Substitutions in a minibinder against an E. coli DUF6973 protein

The target was a DUF6973 domain-containing protein from Escherichia coli, and the sequence used may represent just one domain of it. The site in question was a largely helical surface, where aliphatic and aromatic side chains lay alongside polar and basic ones.

Target sequence: LQMTNMISYQGLVRTFPNSAYQFGYDMDAIVGGAHNGAADAMRHCYLMCRMTKTFGSTIADVIGKNHEAAGDRQGQPAKERIMDLKNNTVGIACGDFSAKCSDACIEKYNTGQLFGLDGIKADNPIKAKQGSSDASNY

The starting binder had 91 residues and included a set of β-strands and a helix.

Starting sequence: DDRGYTKITVYDDDDDDDDTKIVTIEGPPDEETGETVTIEAVIKGDLVTLFVRTTDADGNVTDEDRIVPLSFFKIFLRFFEDDPAVRELLQ

In silico complex, binder last:
């Protein structure tokens, strides 16, 4: 049996990295920006929020830094890495303090607290909202 | 590769039945704070005990531990799947 503070295996597999991709897809359909834009920023926030709730912020931070180092090794431009690391930091904070990562990361985008190459700002004209997939439940 | 990022070592424990593996994970010191994180993951069957140690620049230590299913720990390991020893664990 699982320990009392663990997420069930099936729940985690459906929602952990796959649900982050689905959350990003949901956000892209609403506000666009799946590559280095709004949806991508929200996906990084969401994934790191979920990682923090599962493993704690220390391990989530290690994962995020190592993932971005791999992208840098594959030729990702430095400003994209910097943006991704900043969004990961926001996501980790969401994981420490929020009940639901989808709500928290949508709020961070809508209040201009996420970073993207397309100039995500507090006064963005198109606001994100919950999508229709299972990612909205976490 | 020598980029100074997270280092992972995987090795078998003293073996009385071939099923215990230890993964040591060490990140580089944080460039702003000097903080270092070390994780020892003890894998026994389908459970992983994670011992997380944070050491700040002054040498103050914070320890925490957490038990996760092996299946959850494998999600974490996929971020390091370039390492052949990690790939073997992911089987």
């Amino acid at each position: 049996l699982q320990m009392t503070n663990m997420i069930s295996y099936q729940g985690l597999v459906r929602t952990f990295p796959n649900s982050a991709y689905q959350f990003g897809y949901d956000m892209d359909a609403i506000v666009g920006g799946a590559h280095n834009g709004a949806a991508d920023a929200m996906r990084h926030c969401y994934l790191m929020c979920r990682m923090t709730k599962t493993f704690g912020s220390t391990i989530a931070d290690v994962i995020g830094k190592n993932h971005e180092a791999a992208g840098d090794r594959q030729g990702q431009p430095a400003k994209e890495r910097i943006m991704d690391l900043k969004n990961n930091t926001v996501g980790i904070a969401c994981g420490d303090f929020s009940a639901k990562c989808s709500d928290a990361c949508i709020e961070k985008y809508n209040t201009g607290q996420l970073f993207g190459l397309d100039g995500i700002k507090a006064d963005n004209p198109i606001k994100a909202k919950q999508g229709s997939s299972d990612a909205s439940n976490y | 590769d020598d980029r100074g990022y997270t280092k992972i070592t995987v090795y078998d424990d003293d073996d009385d039945d071939d099923d215990t593996k230890i993964v040591t994970i060490e990140g580089p010191p944080d460039e702003e704070t000097g903080e270092t994180v070390t994780i020892e993951a003890v894998i026994k069957g389908d459970l992983v005990t994670l011992f997380v140690r944070t050491t700040d620049a002054d040498g103050n230590v914070t320890d925490e531990d957490r038990i996760v299913p092996l299946s959850f720990f494998k999600i974490f390991l996929r971020f390091f799947e370039d390492d052949p020893a990690v790939r073997e664990l992911l089987q």

Every structure and outcome described here was computed, and none was measured. A script chose the substitutions, and each mutant was built on and compared with the parent, meaning the best design up to that point. The starting binder could not be placed reliably on the target, so its residues had no contacts that could be trusted.

1. L50I+F79L exchanged one hydrophobic side chain for another in both the binder's fourth strand and its helix. By the model's reckoning, the mutant was about as good a binder as the parent. It remained without a reliable placement, and the starting design was retained.

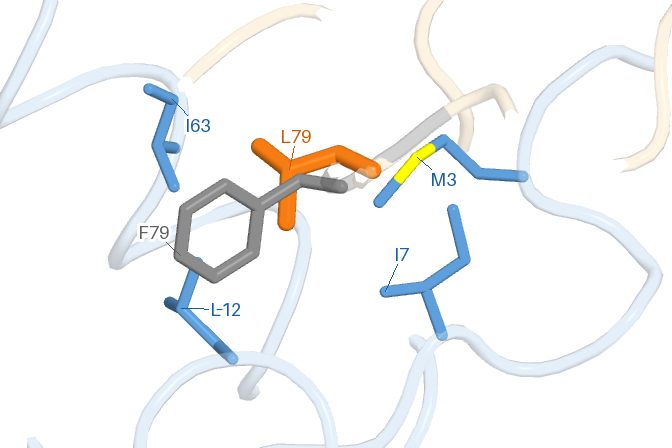
F79L near target L12 and I63, with the parent laid onto the mutant's pose; in the close-ups, old side chains are gray, new ones orange and target residues blue. Only one of the repeated predictions is pictured each time, with dashes for its possible hydrogen bonds; only those that persist from model to model count as bonds in the text.

2. F72K+F76H replaced two phenylalanines of the binder's helix with a cation and a polar ring. The pair was predicted to be unfavorable for binding. Some hydrophobic surface useful for docking may have been lost, but with neither complex well defined, that was only a guess.

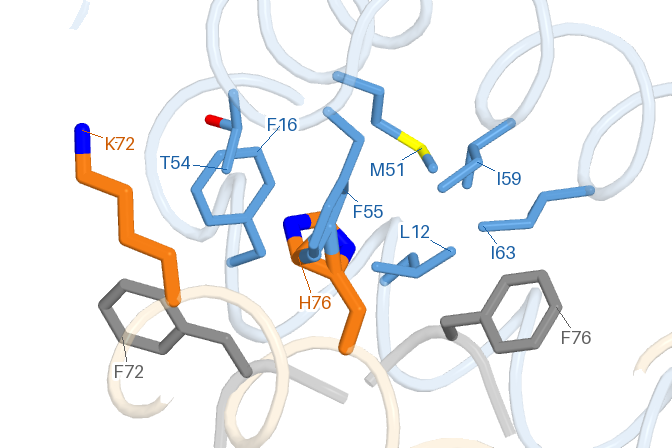
F72K and F76H with target F16, T54, F55 and I59.

3. T54Y+F79V put a large aromatic into the binder's fourth strand and a small branched residue into its helix. The complex was expected to form less readily. Valine favors helices poorly, which may have contributed, though there were no dependable contacts to explain the result.

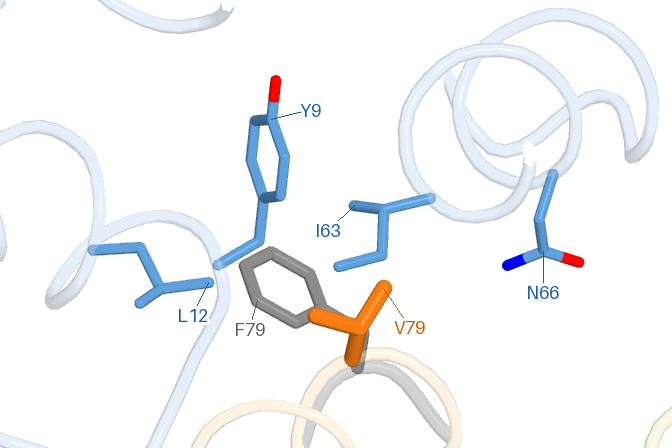
F79V near target Y9, L12 and I63, with the parent laid onto the mutant's pose.

4. I39M+F79W made a side chain in the binder's third strand more flexible and enlarged the helix ring to an indole. The modelled interaction was undermined. Docking stayed uncertain, so I could not tell which substitution was responsible.

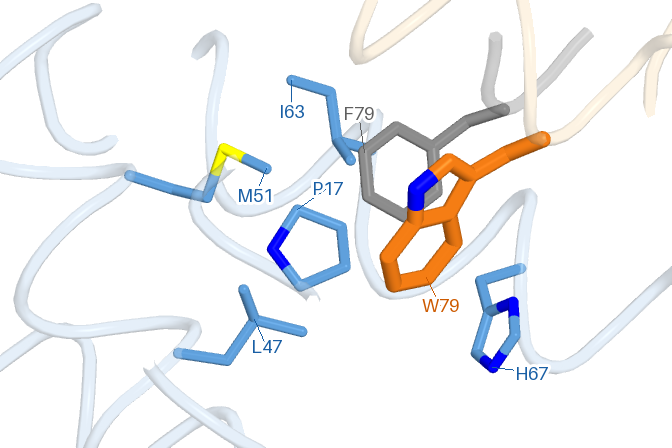
F79W among target L47, M51, I63 and H67.

5. R3K+I75G kept the positive charge in the binder's N-terminal loop and stripped a side chain from its helix. Contact with the target was predicted to weaken. Glycine tends to destabilize helices and offers little to bury, making it the likelier cause, but there was no defined interface to check.

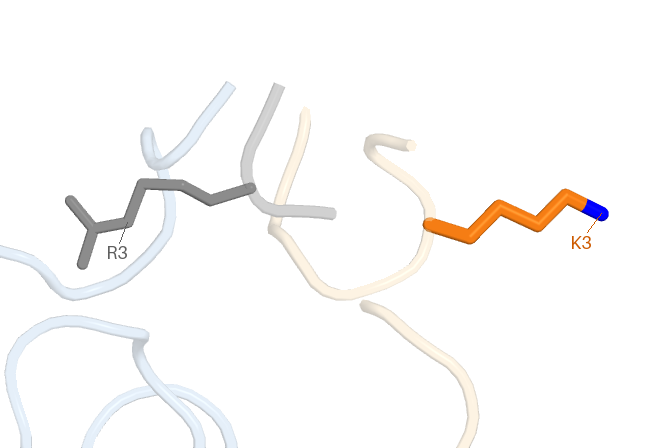
R3K, with the parent laid onto the mutant's pose and no target residue near enough to draw.

6. R3H+D30E altered two binder loops, largely removing a positive charge from one and lengthening an acid in the other. The mutant was expected to bind about as strongly as the parent. Its position on the target was still unresolved, and neither substitution was kept.

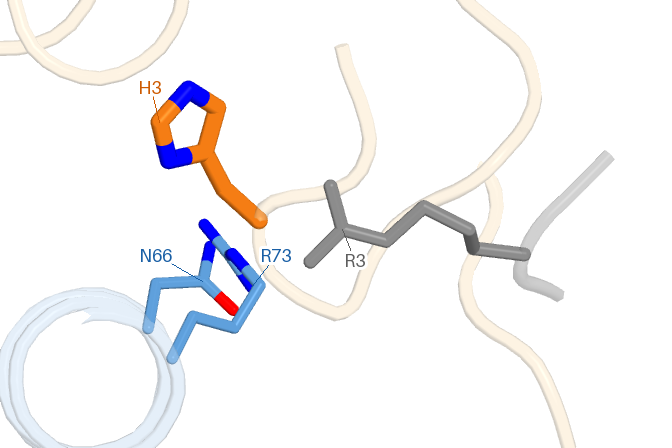
R3H near target N66 and R73, with the parent laid onto the mutant's pose.

7. R66I+F72W traded an arginine in the binder's fifth strand for isoleucine and enlarged a helix aromatic. The model judged this a weaker binder than the parent. Added hydrophobicity had not settled the docking, and no contacts accounted for the decline.

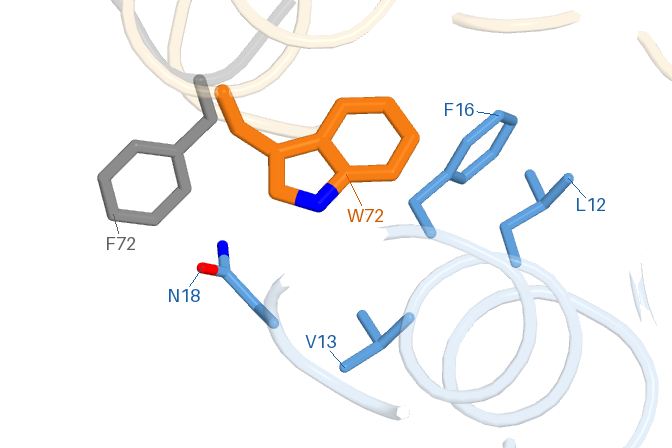
F72W near target L12, V13 and F16, with the parent laid onto the mutant's pose.

8. P69T+R78F removed a proline from the binder's fifth strand and turned a helix arginine into an aromatic. The pair was computed to favor binding, and the mutant became the parent. A defined complex emerged, in which F78 lay against target Y9 while T69 made no consistent contact. The new ring may have helped seat the helix, or losing proline may have relaxed the backbone just before it; the two effects were never separated.

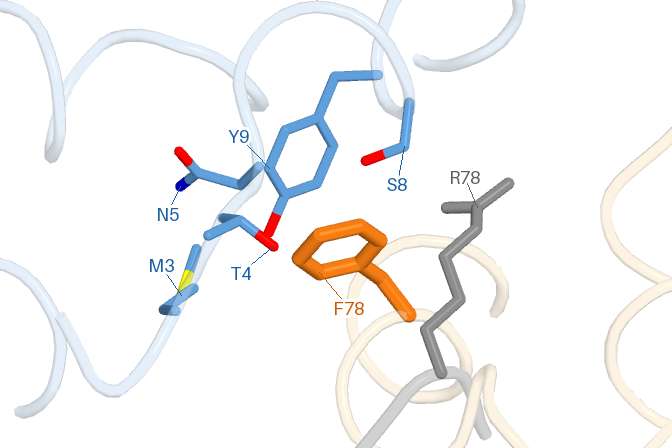
R78F with target N5, S8 and Y9.

9. Y5T+F76N changed a loop tyrosine that grazed target N66 and a helix phenylalanine nestled against target F55, I59 and I63. The complex was predicted to form far less readily, and its defined pose disappeared. Asparagine is a poor partner for a wholly nonpolar patch, so F76N was the more plausible cause, although Y5T could have contributed.

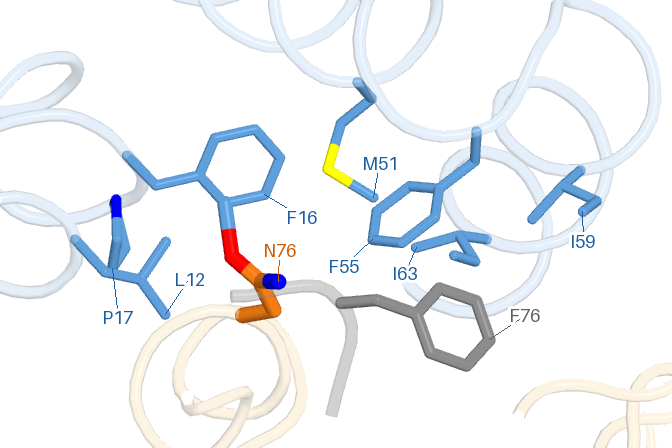
F76N among target M51, F55, I59 and I63.

10. R3E+F80L reversed the charge of a loop arginine lying against target R73 and trimmed a helix ring that rested on target N66. The computed interaction was undermined, and the binder could no longer be placed with confidence. On charge alone, glutamate should have suited R73 better. Either that repulsion mattered little or losing the ring outweighed its relief.

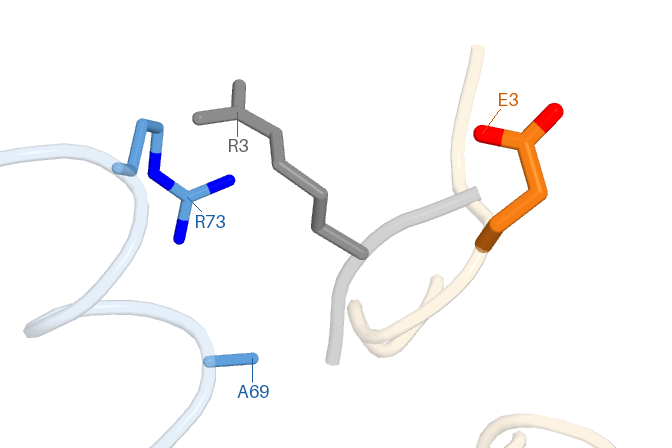
R3E near target A69 and R73, with the mutant laid onto the parent's pose.

11. E64D+F79Y shortened a fifth-strand glutamate that hydrogen-bonded to target T58 and added a hydroxyl to binder F79. That phenylalanine sat among target M51, I63 and H67 and made a backbone hydrogen bond with target N66. Contact was expected to weaken greatly, and no reliable pose survived. Aspartate may have fallen short of T58, or the hydroxyl may have been costly to bury in a mostly nonpolar recess.

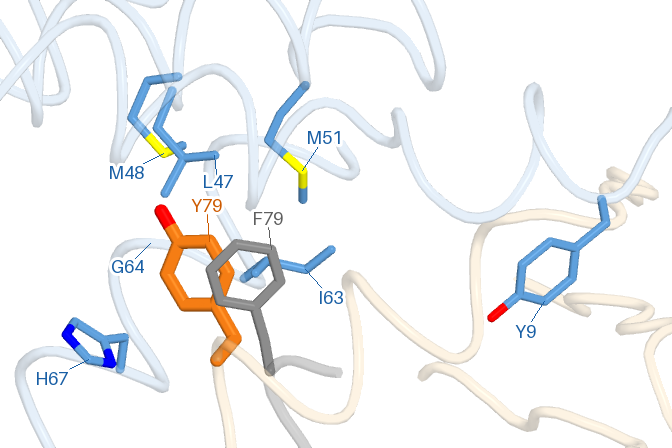
F79Y among target L47, M51, I63 and H67.

12. F76L+E81N replaced the helix ring lying on target F55, I59 and I63 and neutralized a loop glutamate that only brushed target S8. The mutant was predicted to bind more strongly and became the parent. L76 kept the same hydrophobic partners, whereas N81 had no persistent contact. The patch therefore seemed to need a nonpolar side chain without requiring a ring, though the gain could have come from either substitution.

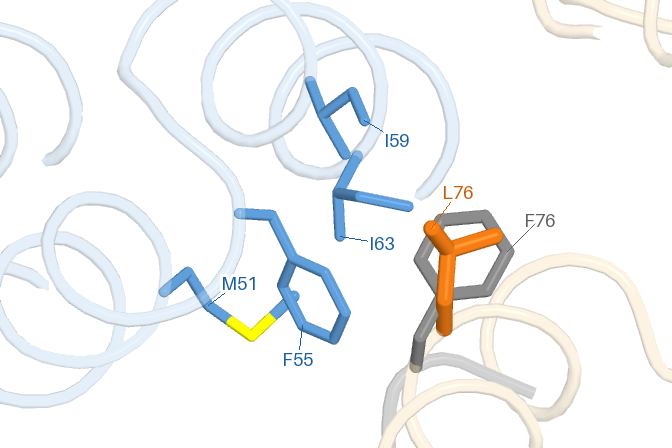
F76L with target M51, F55, I59 and I63.

13. Y5N+K74E changed the loop tyrosine, which now leaned on target V62 and made a backbone hydrogen bond with target N66, and reversed a helix lysine that skimmed target Q10. By the model's reckoning, this was a far weaker binder, with no settled pose. Both mutants that put a small polar residue at binder position 5 had fared badly, suggesting that the ring was useful, but each carried a second substitution.

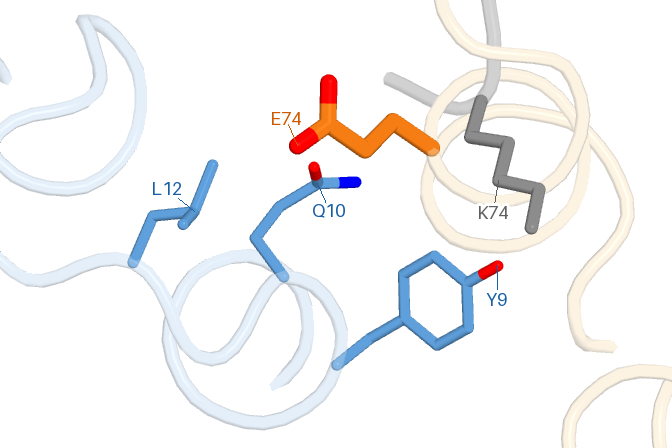
K74E near target Y9, Q10 and L12, with the mutant laid onto the parent's pose.

14. R66T+F79S shrank two well-connected side chains. Binder R66 lay along target T54 and F55 and hydrogen-bonded to their backbone, while binder F79 was surrounded by target M6, L47, M51, I63 and H67. The pair was predicted to be highly unfavorable, and the docking became uncertain. Threonine probably could not reach that backbone, and serine would have left the recess largely empty; either loss might have sufficed.

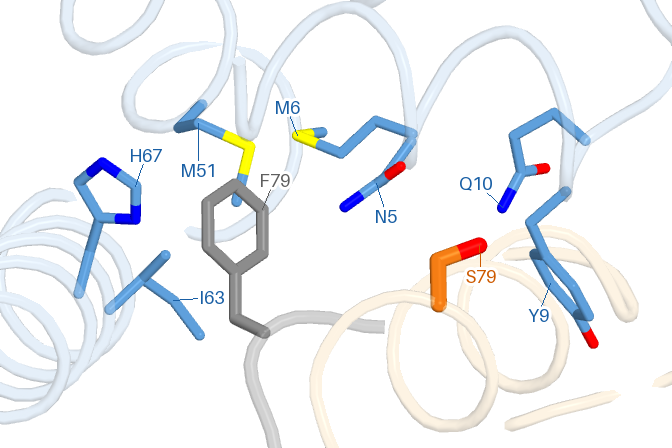
F79S near target M6, M51, I63 and H67, with the mutant laid onto the parent's pose.

15. R66K+L76F swapped the same backbone-binding arginine for lysine and restored phenylalanine where binder L76 met target F55, I59 and I63. The complex was expected to form much less readily, and it lost its defined geometry. Since an earlier parent had docked with F76, suspicion fell mainly on R66K. Lysine keeps the charge but lacks the flat guanidinium group that can donate hydrogen bonds to neighboring carbonyls.

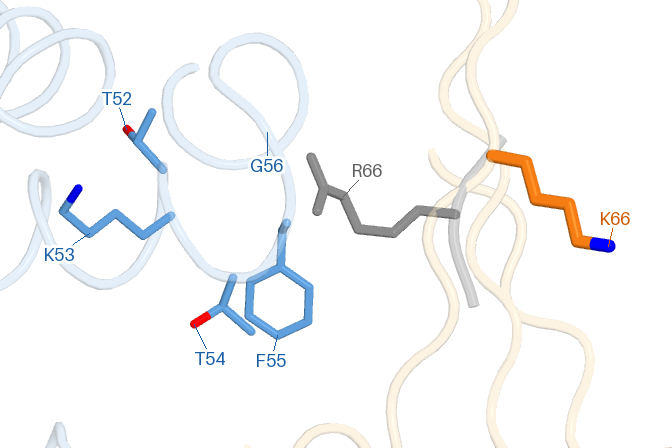
R66K beside target T54, F55 and G56, with the mutant laid onto the parent's pose.

16. V68R+F72Y put a charge in place of a fifth-strand valine touching target F55 and added a hydroxyl to a helix ring touching target F16, T54 and F55. The modelled interaction was severely undermined, and the binder shifted. R68 merely grazed target N5, while Y72 lay against target Y9, V13, F16 and F55, with a backbone hydrogen bond to Y9. Binder I25, P28 and I39 found new contacts around target V62, K65 and N66, but the salt bridge from binder D30 to K65 was lost, as was the packing of binder L50 and V52 on target I59 and T58. Arginine probably fitted poorly beside F55, dislodging the sheet.

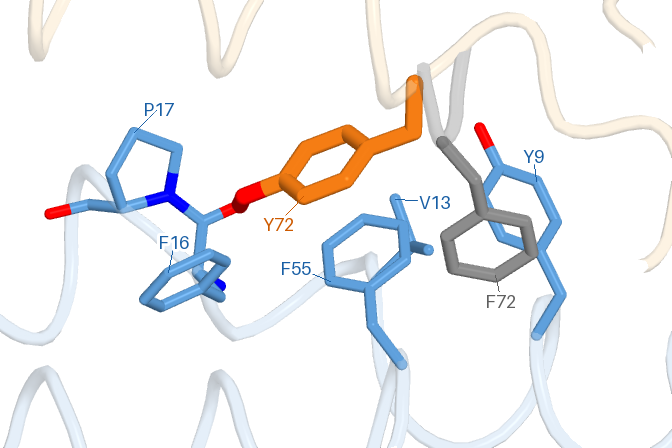
F72Y with target Y9, V13, F16 and F55, with the parent laid onto the mutant's pose.

17. L50N+F80M changed a fourth-strand leucine seated on target F55 and I59 and the helix ring beside target N66. Contact was predicted to weaken sharply, and the binder again lacked a dependable placement. Asparagine facing that nonpolar patch was a likely liability, although the earlier mutant lacking F80 had also lost ground.

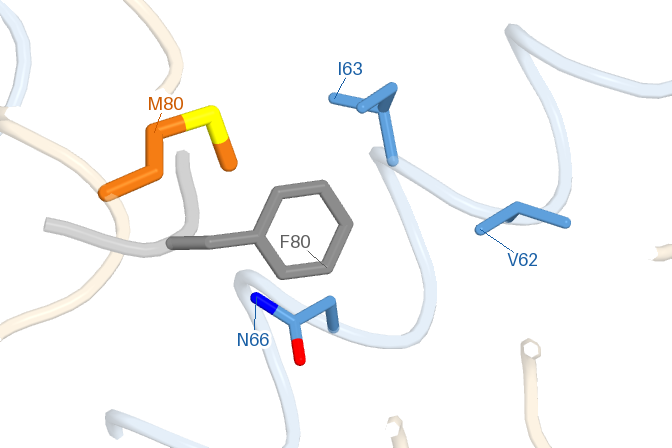
F80M near target V62, I63 and N66, with the mutant laid onto the parent's pose.

18. G27M+F72E added a side chain at a loop glycine with no regular target contact and put an acid in place of the helix ring on target F16, T54 and F55. The mutant was expected to bind more strongly and became the parent. M27 reached target V62 and N66, E72 kept only target T54, and binder T6 gained a hydrogen bond to N66. Meanwhile binder L50 let go of target I59, and binder F79 and F80 lost their interactions with N66. The methionine's extra packing plausibly paid for these losses, but neither substitution was tested alone.

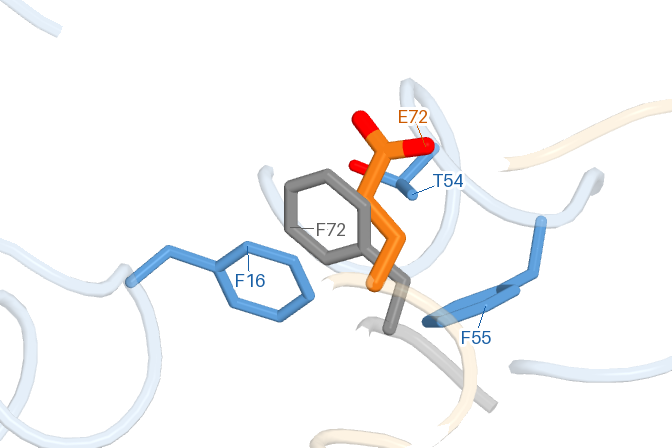
F72E with target F16, T54 and F55.

19. T6S+M27V shortened the loop threonine hydrogen-bonded to target N66 and the methionine spanning target V62 and N66. The model rated this a weaker binder than the parent. S6 only brushed N66 and V27 retained just V62, although binder E72 picked up target F55. Both substitutions loosened the hold on N66, which probably explained the decline.

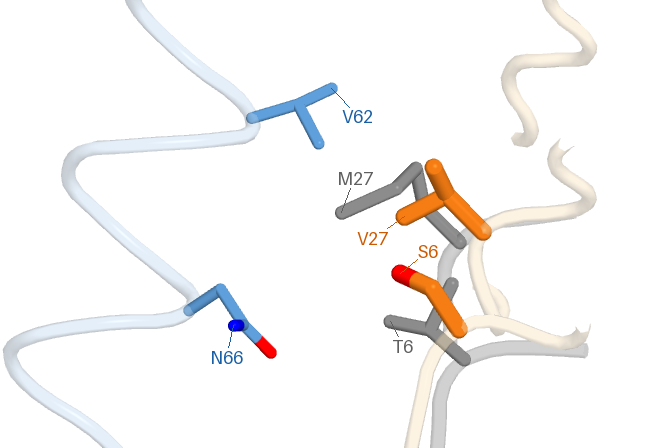
T6S and M27V with target V62 and N66.

The best design was mutant 18, carrying G27M+P69T+F72E+F76L+R78F+E81N. It was predicted to bind far better than the starting design, through a confidently modelled interface.

Final sequence: DDRGYTKITVYDDDDDDDDTKIVTIEMPPDEETGETVTIEAVIKGDLVTLFVRTTDADGNVTDEDRIVTLSEFKILLFFFNDDPAVRELLQ

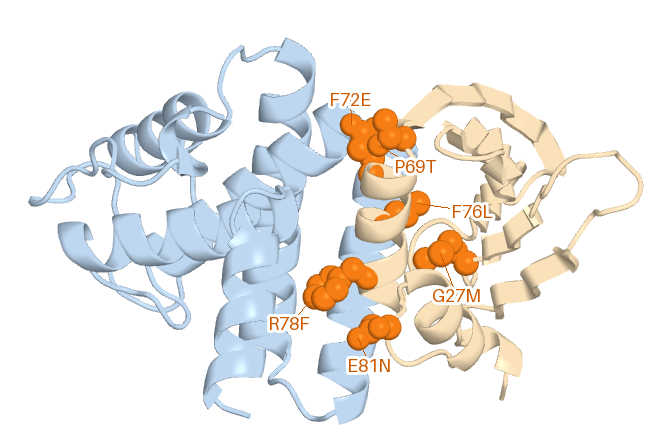
The final complex, with the target pale blue, the binder pale orange and side chains that differ from the start as orange spheres.

Taken together, the predictions favored nonpolar coverage of target F55, I59 and I63. The binder's helix supplied leucine at 76, phenylalanine at 79 reaching target L47, M51 and I63, and another phenylalanine at 80, while binder I75 covered target T15, F16 and P17. From the sheet, binder V37, I39, L50, V52 and V68 covered target F55, T58, I59 and V62. A ring was dispensable at binder position 72. F78 arrived with the first defined pose, but its contact with target Y9 did not persist in the final interface.

Around this core, the model preferred side chains with the right reach: arginine at binder 66 for the backbone of target F55, glutamate at 64 for target T58, and aspartate at 30 for target K65. In the loops it favored threonine at 6 and methionine at 27 around target N66, and tyrosine at 5, which ended up against target R73.

Because substitutions came in pairs, these preferences remain inferences. The predictions argued against polar or charged residues at binder positions 50, 68 and 76, against replacing F79 or F80, and against assuming that lysine can stand in for R66 or aspartate for E64.